User: Which surface of the target, small ribosomal subunit protein bS20c from the PX clade, does this 82-residue minibinder cover?

Target: MANTKSSKKRIKTNKRNRIQNNSYKSLIKSHEKKHLSLIKSSSEQTSKGDEETSNSQALLRASFSSVVSQIDKAVKKNIIHKNTAIRKKTNLFKKTFPTVN

Starting binder: QELRRLLIKERRKRMKERMRNLLNSTMSKLIRQYGPNSEITREALEAYRMLMRTIRQADIEDEQAEEYEEDEDDEEDYDYLN

A model of the two together, with the target as the first chain:
């Protein structure tokens, strides 16, 4: 009947879920990479002018919200652990909102 | 067994403390650099509040857990450092 924390009969399901989980993890990494590339491009554009810098920061913040949403979806689907999501989102926050000193 | 559980619990607590410290430090610097009422500071504050709430909820859940499952990704986040 019902077993303890995990079912022994889930071996076939776990293989399918592992493949699907790897696909979602790759999708998260792809979104994270795109965001980091946008950060790098924005940093290079900072020396060009304040008006373009303001537009780049707005794009960075929208991209951050999109990546956070993707990470939150993965937590809901049990793809990644909530603690892993916290670490990813907090590091992205720091990189998105750059400070000096 | 129980020592391993306590070590995992302590590691997760310390990770969340590091994340809280990072959030607080970043927020303090933003306020100093851009002022408390700038658009960048206000947007950062909204993200800060969401992240602190998420950490607090995860901390509560970790304190209530009877057992801890291993998390393969607890130690792996170096892709963001580069």
């Amino acid at each position: 009947m019902a077993n303890t924390k995990s079912s022994k009969k889930r071996i076939k399901t776990n293989k399918r879920n592992r493949i699907q989980n790897n696909s979602y993890k790759s999708l998260i990494k792809s979104h994270e990479k795109k965001h980091l590339s946008l950060i790098k491009s924005s940093s290079e554009q900072t020396s060009k002018g304040d008006e373009e810098t303001s537009n780049s920061q707005a794009l960075l913040r929208a991209s951050f919200s999109s990546v956070v949403s993707q990470i939150d979806k993965a937590v809901k689907k049990n793809i990644i652990h909530k603690n892993t999501a916290i670490r990813k989102k907090t590091n992205l926050f720091k990189k998105t909102f750059p400070t000096v000193n | 067994q129980e020592l391993r559980r306590l070590l995992i619990k302590e590691r997760r607590k310390r990770m969340k403390e590091r994340m809280r410290n990072l959030l607080n430090s970043t927020m303090s610097k933003l306020i100093r650099q851009y002022g408390p009422n700038s658009e960048i500071t206000r947007e950062a504050l909204e993200a800060y509040r969401m992240l602190m709430r998420t950490i607090r909820q995860a901390d509560i859940e970790d304190e209530q857990a009877e057992e801890y499952e291993e998390d393969e990704d607890d130690e792996e986040d170096y892709d963001y450092l580069n």

Advisor: Two binder helices cover mainly the target's helical stretch from K82 to K94 and the loop at F97, while an acidic binder tail lies near basic target residues. All structures and binding effects here are computed, not measured.

User: Does A44E+A58M weaken the interaction?

Advisor: Yes, it is predicted to weaken greatly. In the binder's second helix, A44 sits against the target's F93 and F97, and A58 against its K82. The variant cannot be placed reliably, so its contacts are unknown. A charge beside aromatic rings could be costly, but so could methionine's bulk.

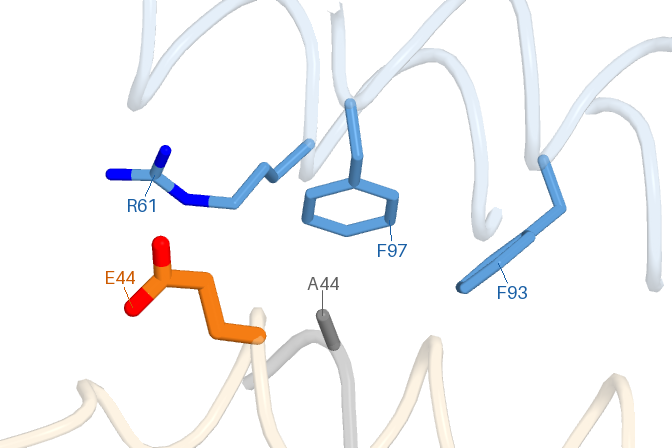
A44E laid onto the earlier pose near target R61, F93 and F97, with the old side chain gray, the new orange and target residues blue. Each close-up shows one of several predicted models, with close polar atoms joined by dashes; the description keeps to bonds found in a majority of the models.

User: Would you expect D73L+D74E to help engagement?

Advisor: No, predicted engagement is about the same. The tail loses D73's salt bridge to target K25 and D74's backbone hydrogen bond to target R87, which L73 only grazes. These links seem dispensable.

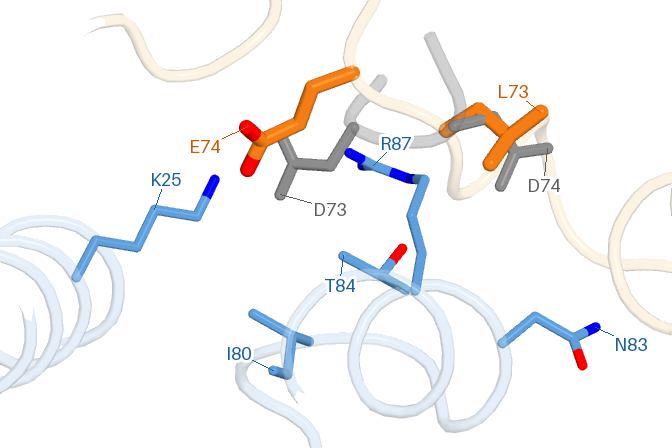
D73L+D74E with target K25, N83, T84 and R87.

User: With E43Q+E76L, is the complex more or less stable?

Advisor: About equally stable in the model. In the second helix, uncharged Q43 still rests against target R61 but loses the salt bridge. The tail's backbone bond from position 76 to target R87 also goes. Neither appears essential.

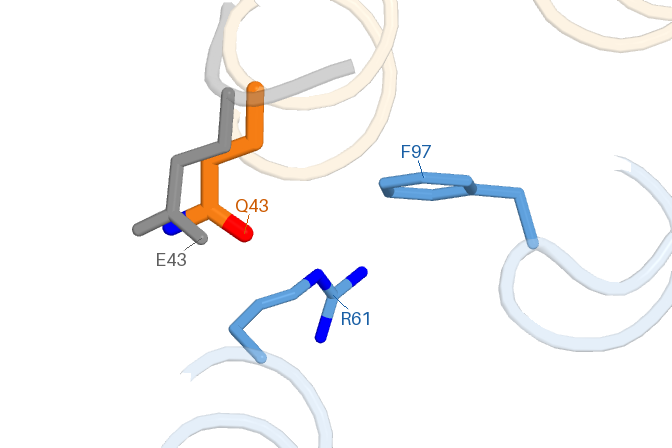
E43Q with target R61 and F97.

User: Does L22I+T26I loosen the interaction?

Advisor: No, it is predicted to be essentially unaffected. In the first helix, position 22 keeps target T90 but releases K94, while position 26 adds K94 to its contact with target F93. The exchange may even out.

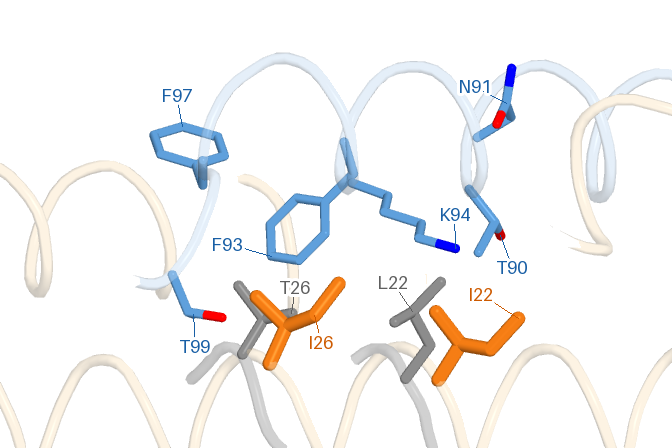
L22I+T26I with target T90, F93 and K94.

User: Should R12H+K16Y help the binder engage?

Advisor: No, modelled engagement hardly changes. Both first-helix positions start at the interface's fringe. H12 stays there, while Y16 hydrogen-bonds to target N83 and leans on I86. Binder E61 and D62 lose their hold on target K82 and N83, perhaps offsetting that gain.

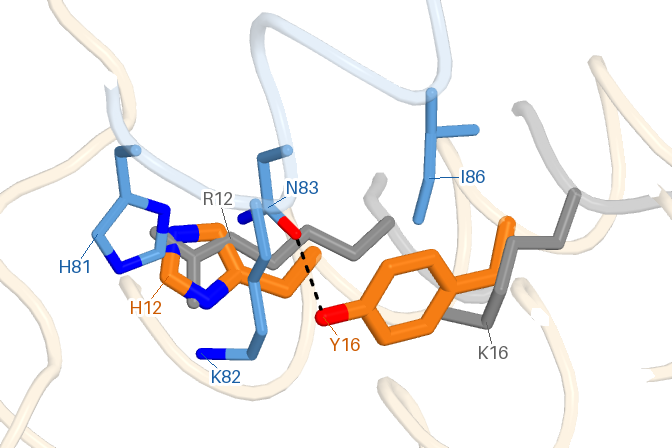
R12H+K16Y with target H81, K82, N83 and I86.

User: How stable is the complex with D71Q+Y80D?

Advisor: About as stable as before, by prediction. These tail positions go from brushing the target to having no lasting contact, so there is probably little to lose. Binder D77's salt bridge to target R87 also disappears.

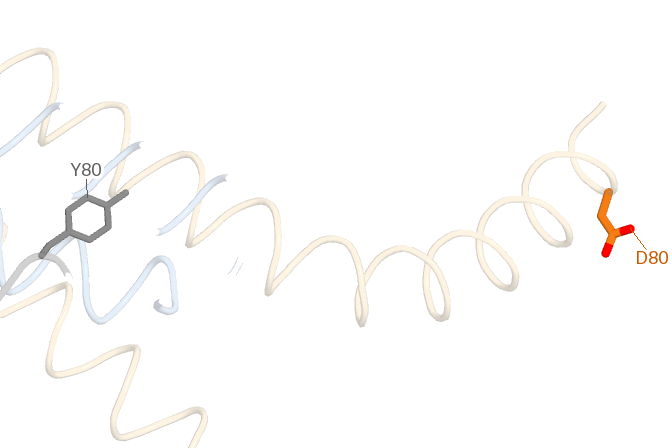
Y80D, with the old binder laid onto the new pose and no target residue close enough to draw.

User: Does M15F+E43D weaken the interaction?

Advisor: No, the predicted interaction tightens, making this the best design so far, and both mutations carry forward. In the first helix, F15 keeps methionine's contacts with target N83 and R87 and adds I86. The shorter D43 retains the salt bridge to target R61 and also meets F97. Binder E39 and M50 gain contact with target Q57 and V68, respectively. Fuller packing may explain the improvement, though neither mutation can be credited alone.

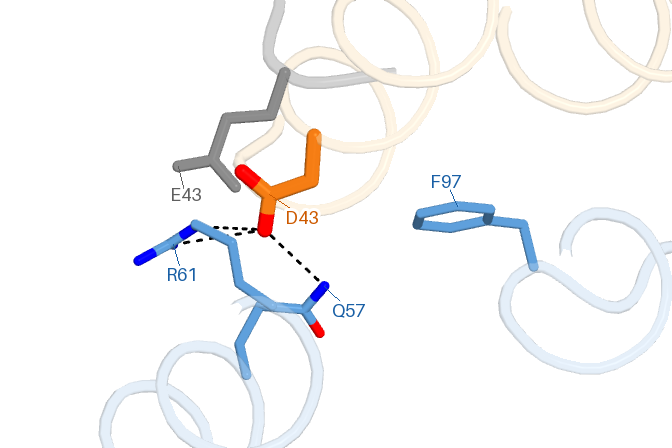
E43D with target Q57, R61 and F97.

User: Would you expect R18L+M19K to improve on that?

Advisor: No, engagement looks unchanged in the model. First-helix position 18 stays clear of the target. K19 keeps methionine's contacts with target I86 and T90 and adds R87, so lysine's long carbon chain may be an adequate substitute.

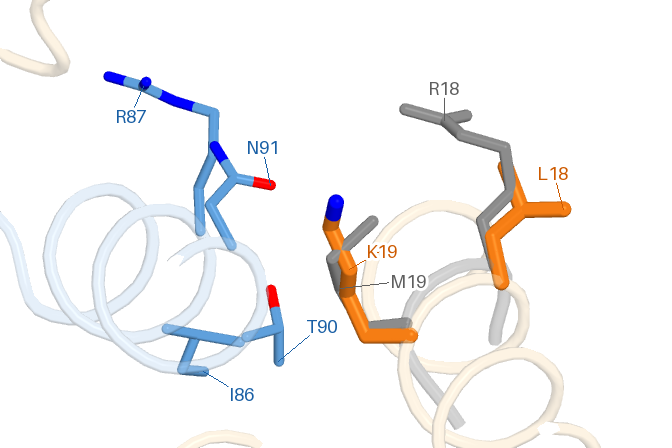
R18L+M19K with target I86, R87 and T90.

User: Does R12G+E39D make the complex more or less stable?

Advisor: Predicted stability stays level. Position 12 remains peripheral. In the second helix, shortening E39 removes its salt bridge to target R61 and most of its contact with Q57, suggesting that neither is crucial.

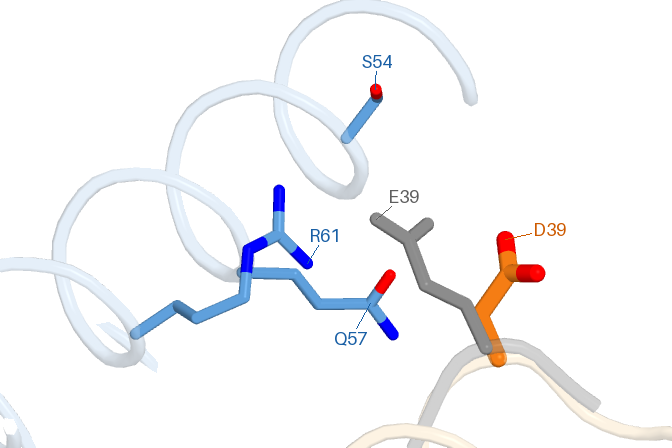
E39D with target S54, Q57 and R61.

User: Does E39S+M50W weaken the interaction?

Advisor: Yes, the model predicts a weaker one. S39 hydrogen-bonds to target Q57 but loses the R61 bridge. In the same helix, M50 lies against target F64 and V68, whereas W50 finds no stable contact. Since the previous variant tolerates losing that bridge, I suspect the rigid tryptophan fits poorly where flexible methionine fits well, though it isn't tested alone.

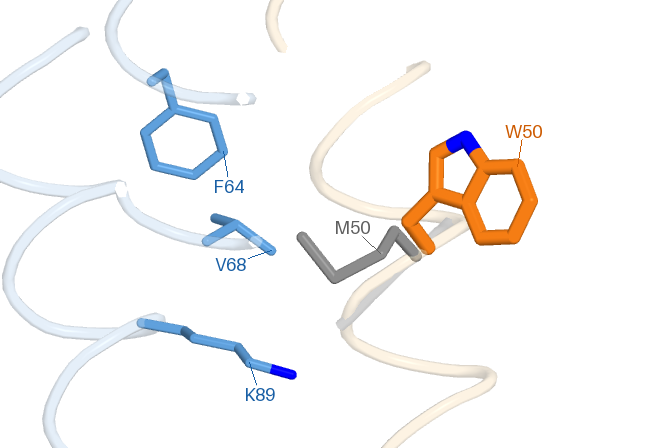
M50W with target F64, V68 and K89.

User: Would F15R+L51F help engagement?

Advisor: No, it is expected to hinder it. R15 replaces the ring's packing against target N83, I86 and R87 with a positive charge near R87, which probably repels. In the second helix, F51 keeps target K89 and F93 and trades T90 for F64 and V68, while binder M50 loses V68. Either mutation could be responsible.

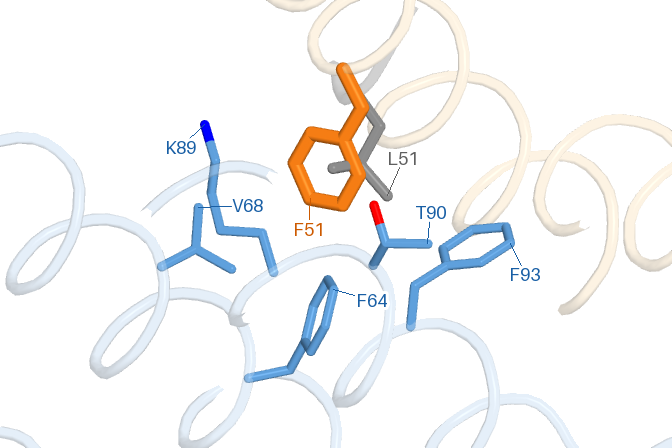
L51F with target F64, V68, K89, T90 and F93.

User: What happens to stability with L22I+E72M?

Advisor: The computed complex is about equally stable. I22 again keeps target T90 and drops K94, and the tail's position 72 loses its hydrogen bond and packing with target H81. Both losses seem tolerable.

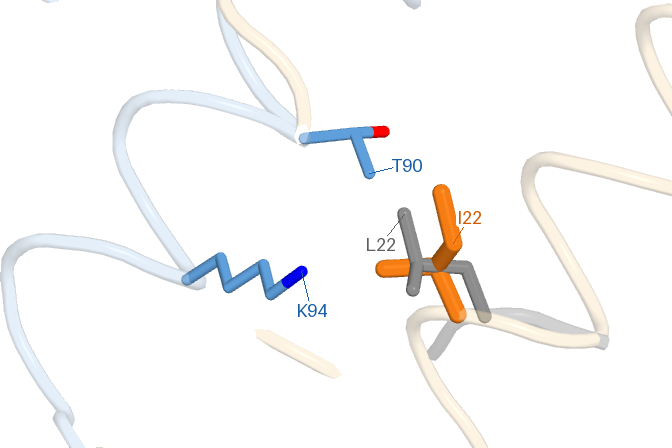
L22I with target T90 and K94.

User: Does L22Y+Y68Q weaken binding?

Advisor: No, predicted binding is essentially unaffected. Y22 touches target T90 and K94 just as leucine does, suggesting room for different shapes. In the tail, Q68 gives up only a glancing contact with target H81.

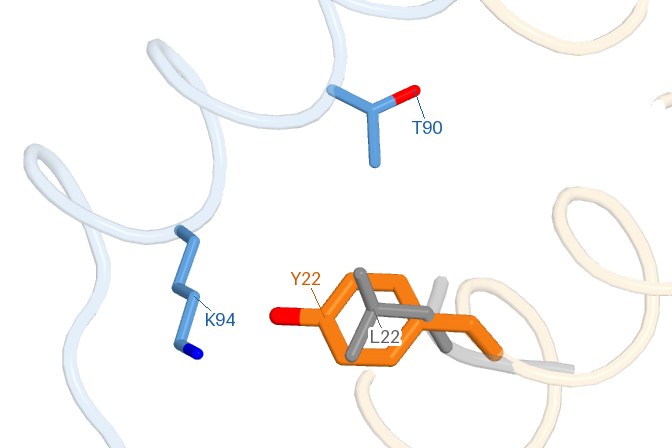
L22Y with target T90 and K94.

User: Would you expect M27L+D74L to help?

Advisor: No, modelled engagement stays much the same. First-helix position 27 loses a faint touch on target F93. D74, which forms a salt bridge with target R87 in the best design so far, becomes a leucine resting against N83. Again, a tail charge looks replaceable.

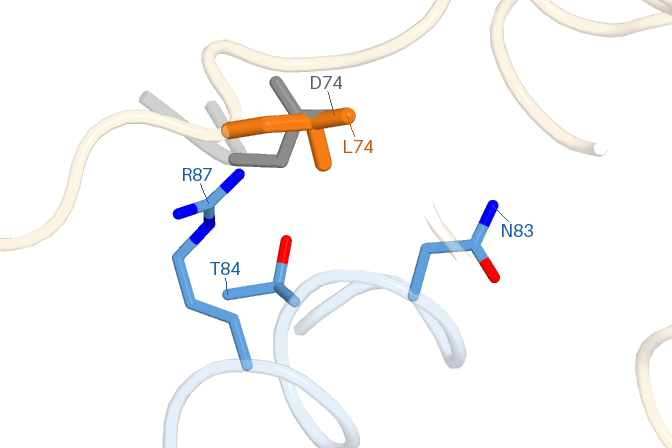
D74L with target N83, T84 and R87.

User: With M19I+I40K, is the complex more or less stable?

Advisor: More stable, the model predicts, so this becomes the best design so far. I19 keeps the contacts with target I86 and T90, and second-helix K40 still lies against target F97. Elsewhere, binder K16 settles against target I86, and binder M50 and T54 engage target K89, while some packing with target T90 and F93 is lost. The mutated positions keep their partners, so the contacts don't clearly explain the gain or assign credit.

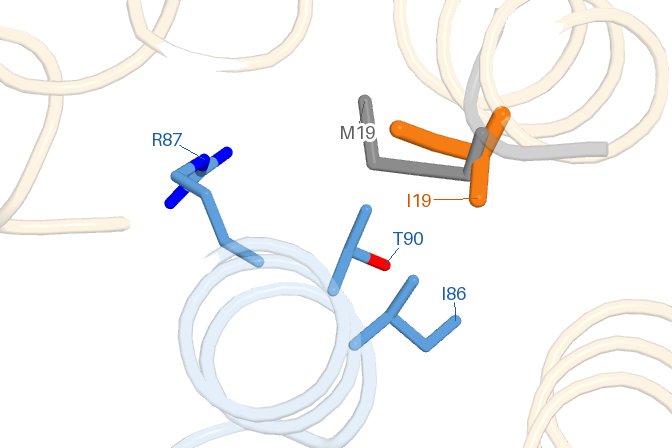
M19I with target I86, R87 and T90.

User: Does K16S+A47L weaken the interaction?

Advisor: Yes, it is predicted to weaken. S16 loses lysine's contact with target I86. In the second helix, L47 adds target F97 to alanine's F64 and F93, but the pose shifts, and binder E39, M50 and L51 lose their links to target R61, K89 and T90, respectively. Leucine may wedge the helix out of place, though shortening K16 could also matter.

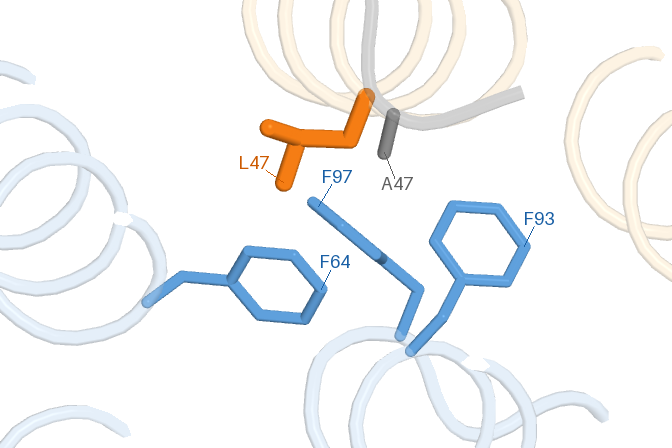
A47L with target F64, F93 and F97.

User: Which design is best overall?

Advisor: The one carrying M15F+M19I+E43D+I40K. It is predicted to bind far better than the start, with a confidently modelled interface.

Final binder: QELRRLLIKERRKRFKERIRNLLNSTMSKLIRQYGPNSEKTRDALEAYRMLMRTIRQADIEDEQAEEYEEDEDDEEDYDYLN

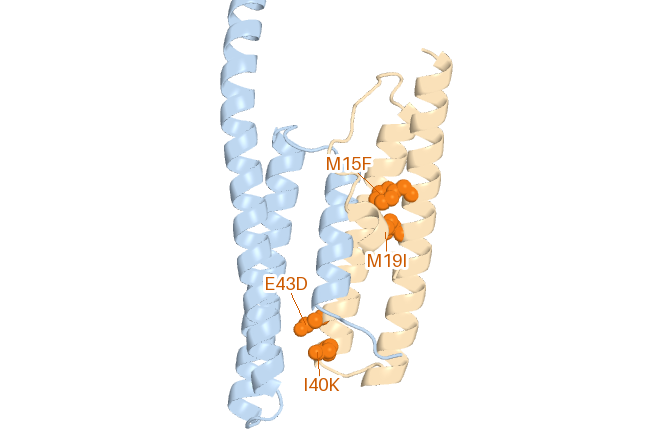
The final complex, with the target pale blue, the binder pale orange and side chains that differ from the start as orange spheres.

User: What does this target want from a binder?

Advisor: The predictions favor largely nonpolar coverage of the target's I86, T90, F93, F97 and F64. On the binder, that means an aromatic ring at 15, isoleucine at 19, leucines at 23, 30 and 51, flexible methionine at 50, and small alanines at 44 and 47. Long lysine side chains fit at 16 and 40. Binder D43 pairs with target R61, and binder T54 hydrogen-bonds to target K89. Position 22 and the tested tail positions are forgiving.

The predictions argue against a positive charge at binder 15, a charge at 44, and extra bulk at 47 or 50. Each warning comes from paired mutations, so the partner may share the blame.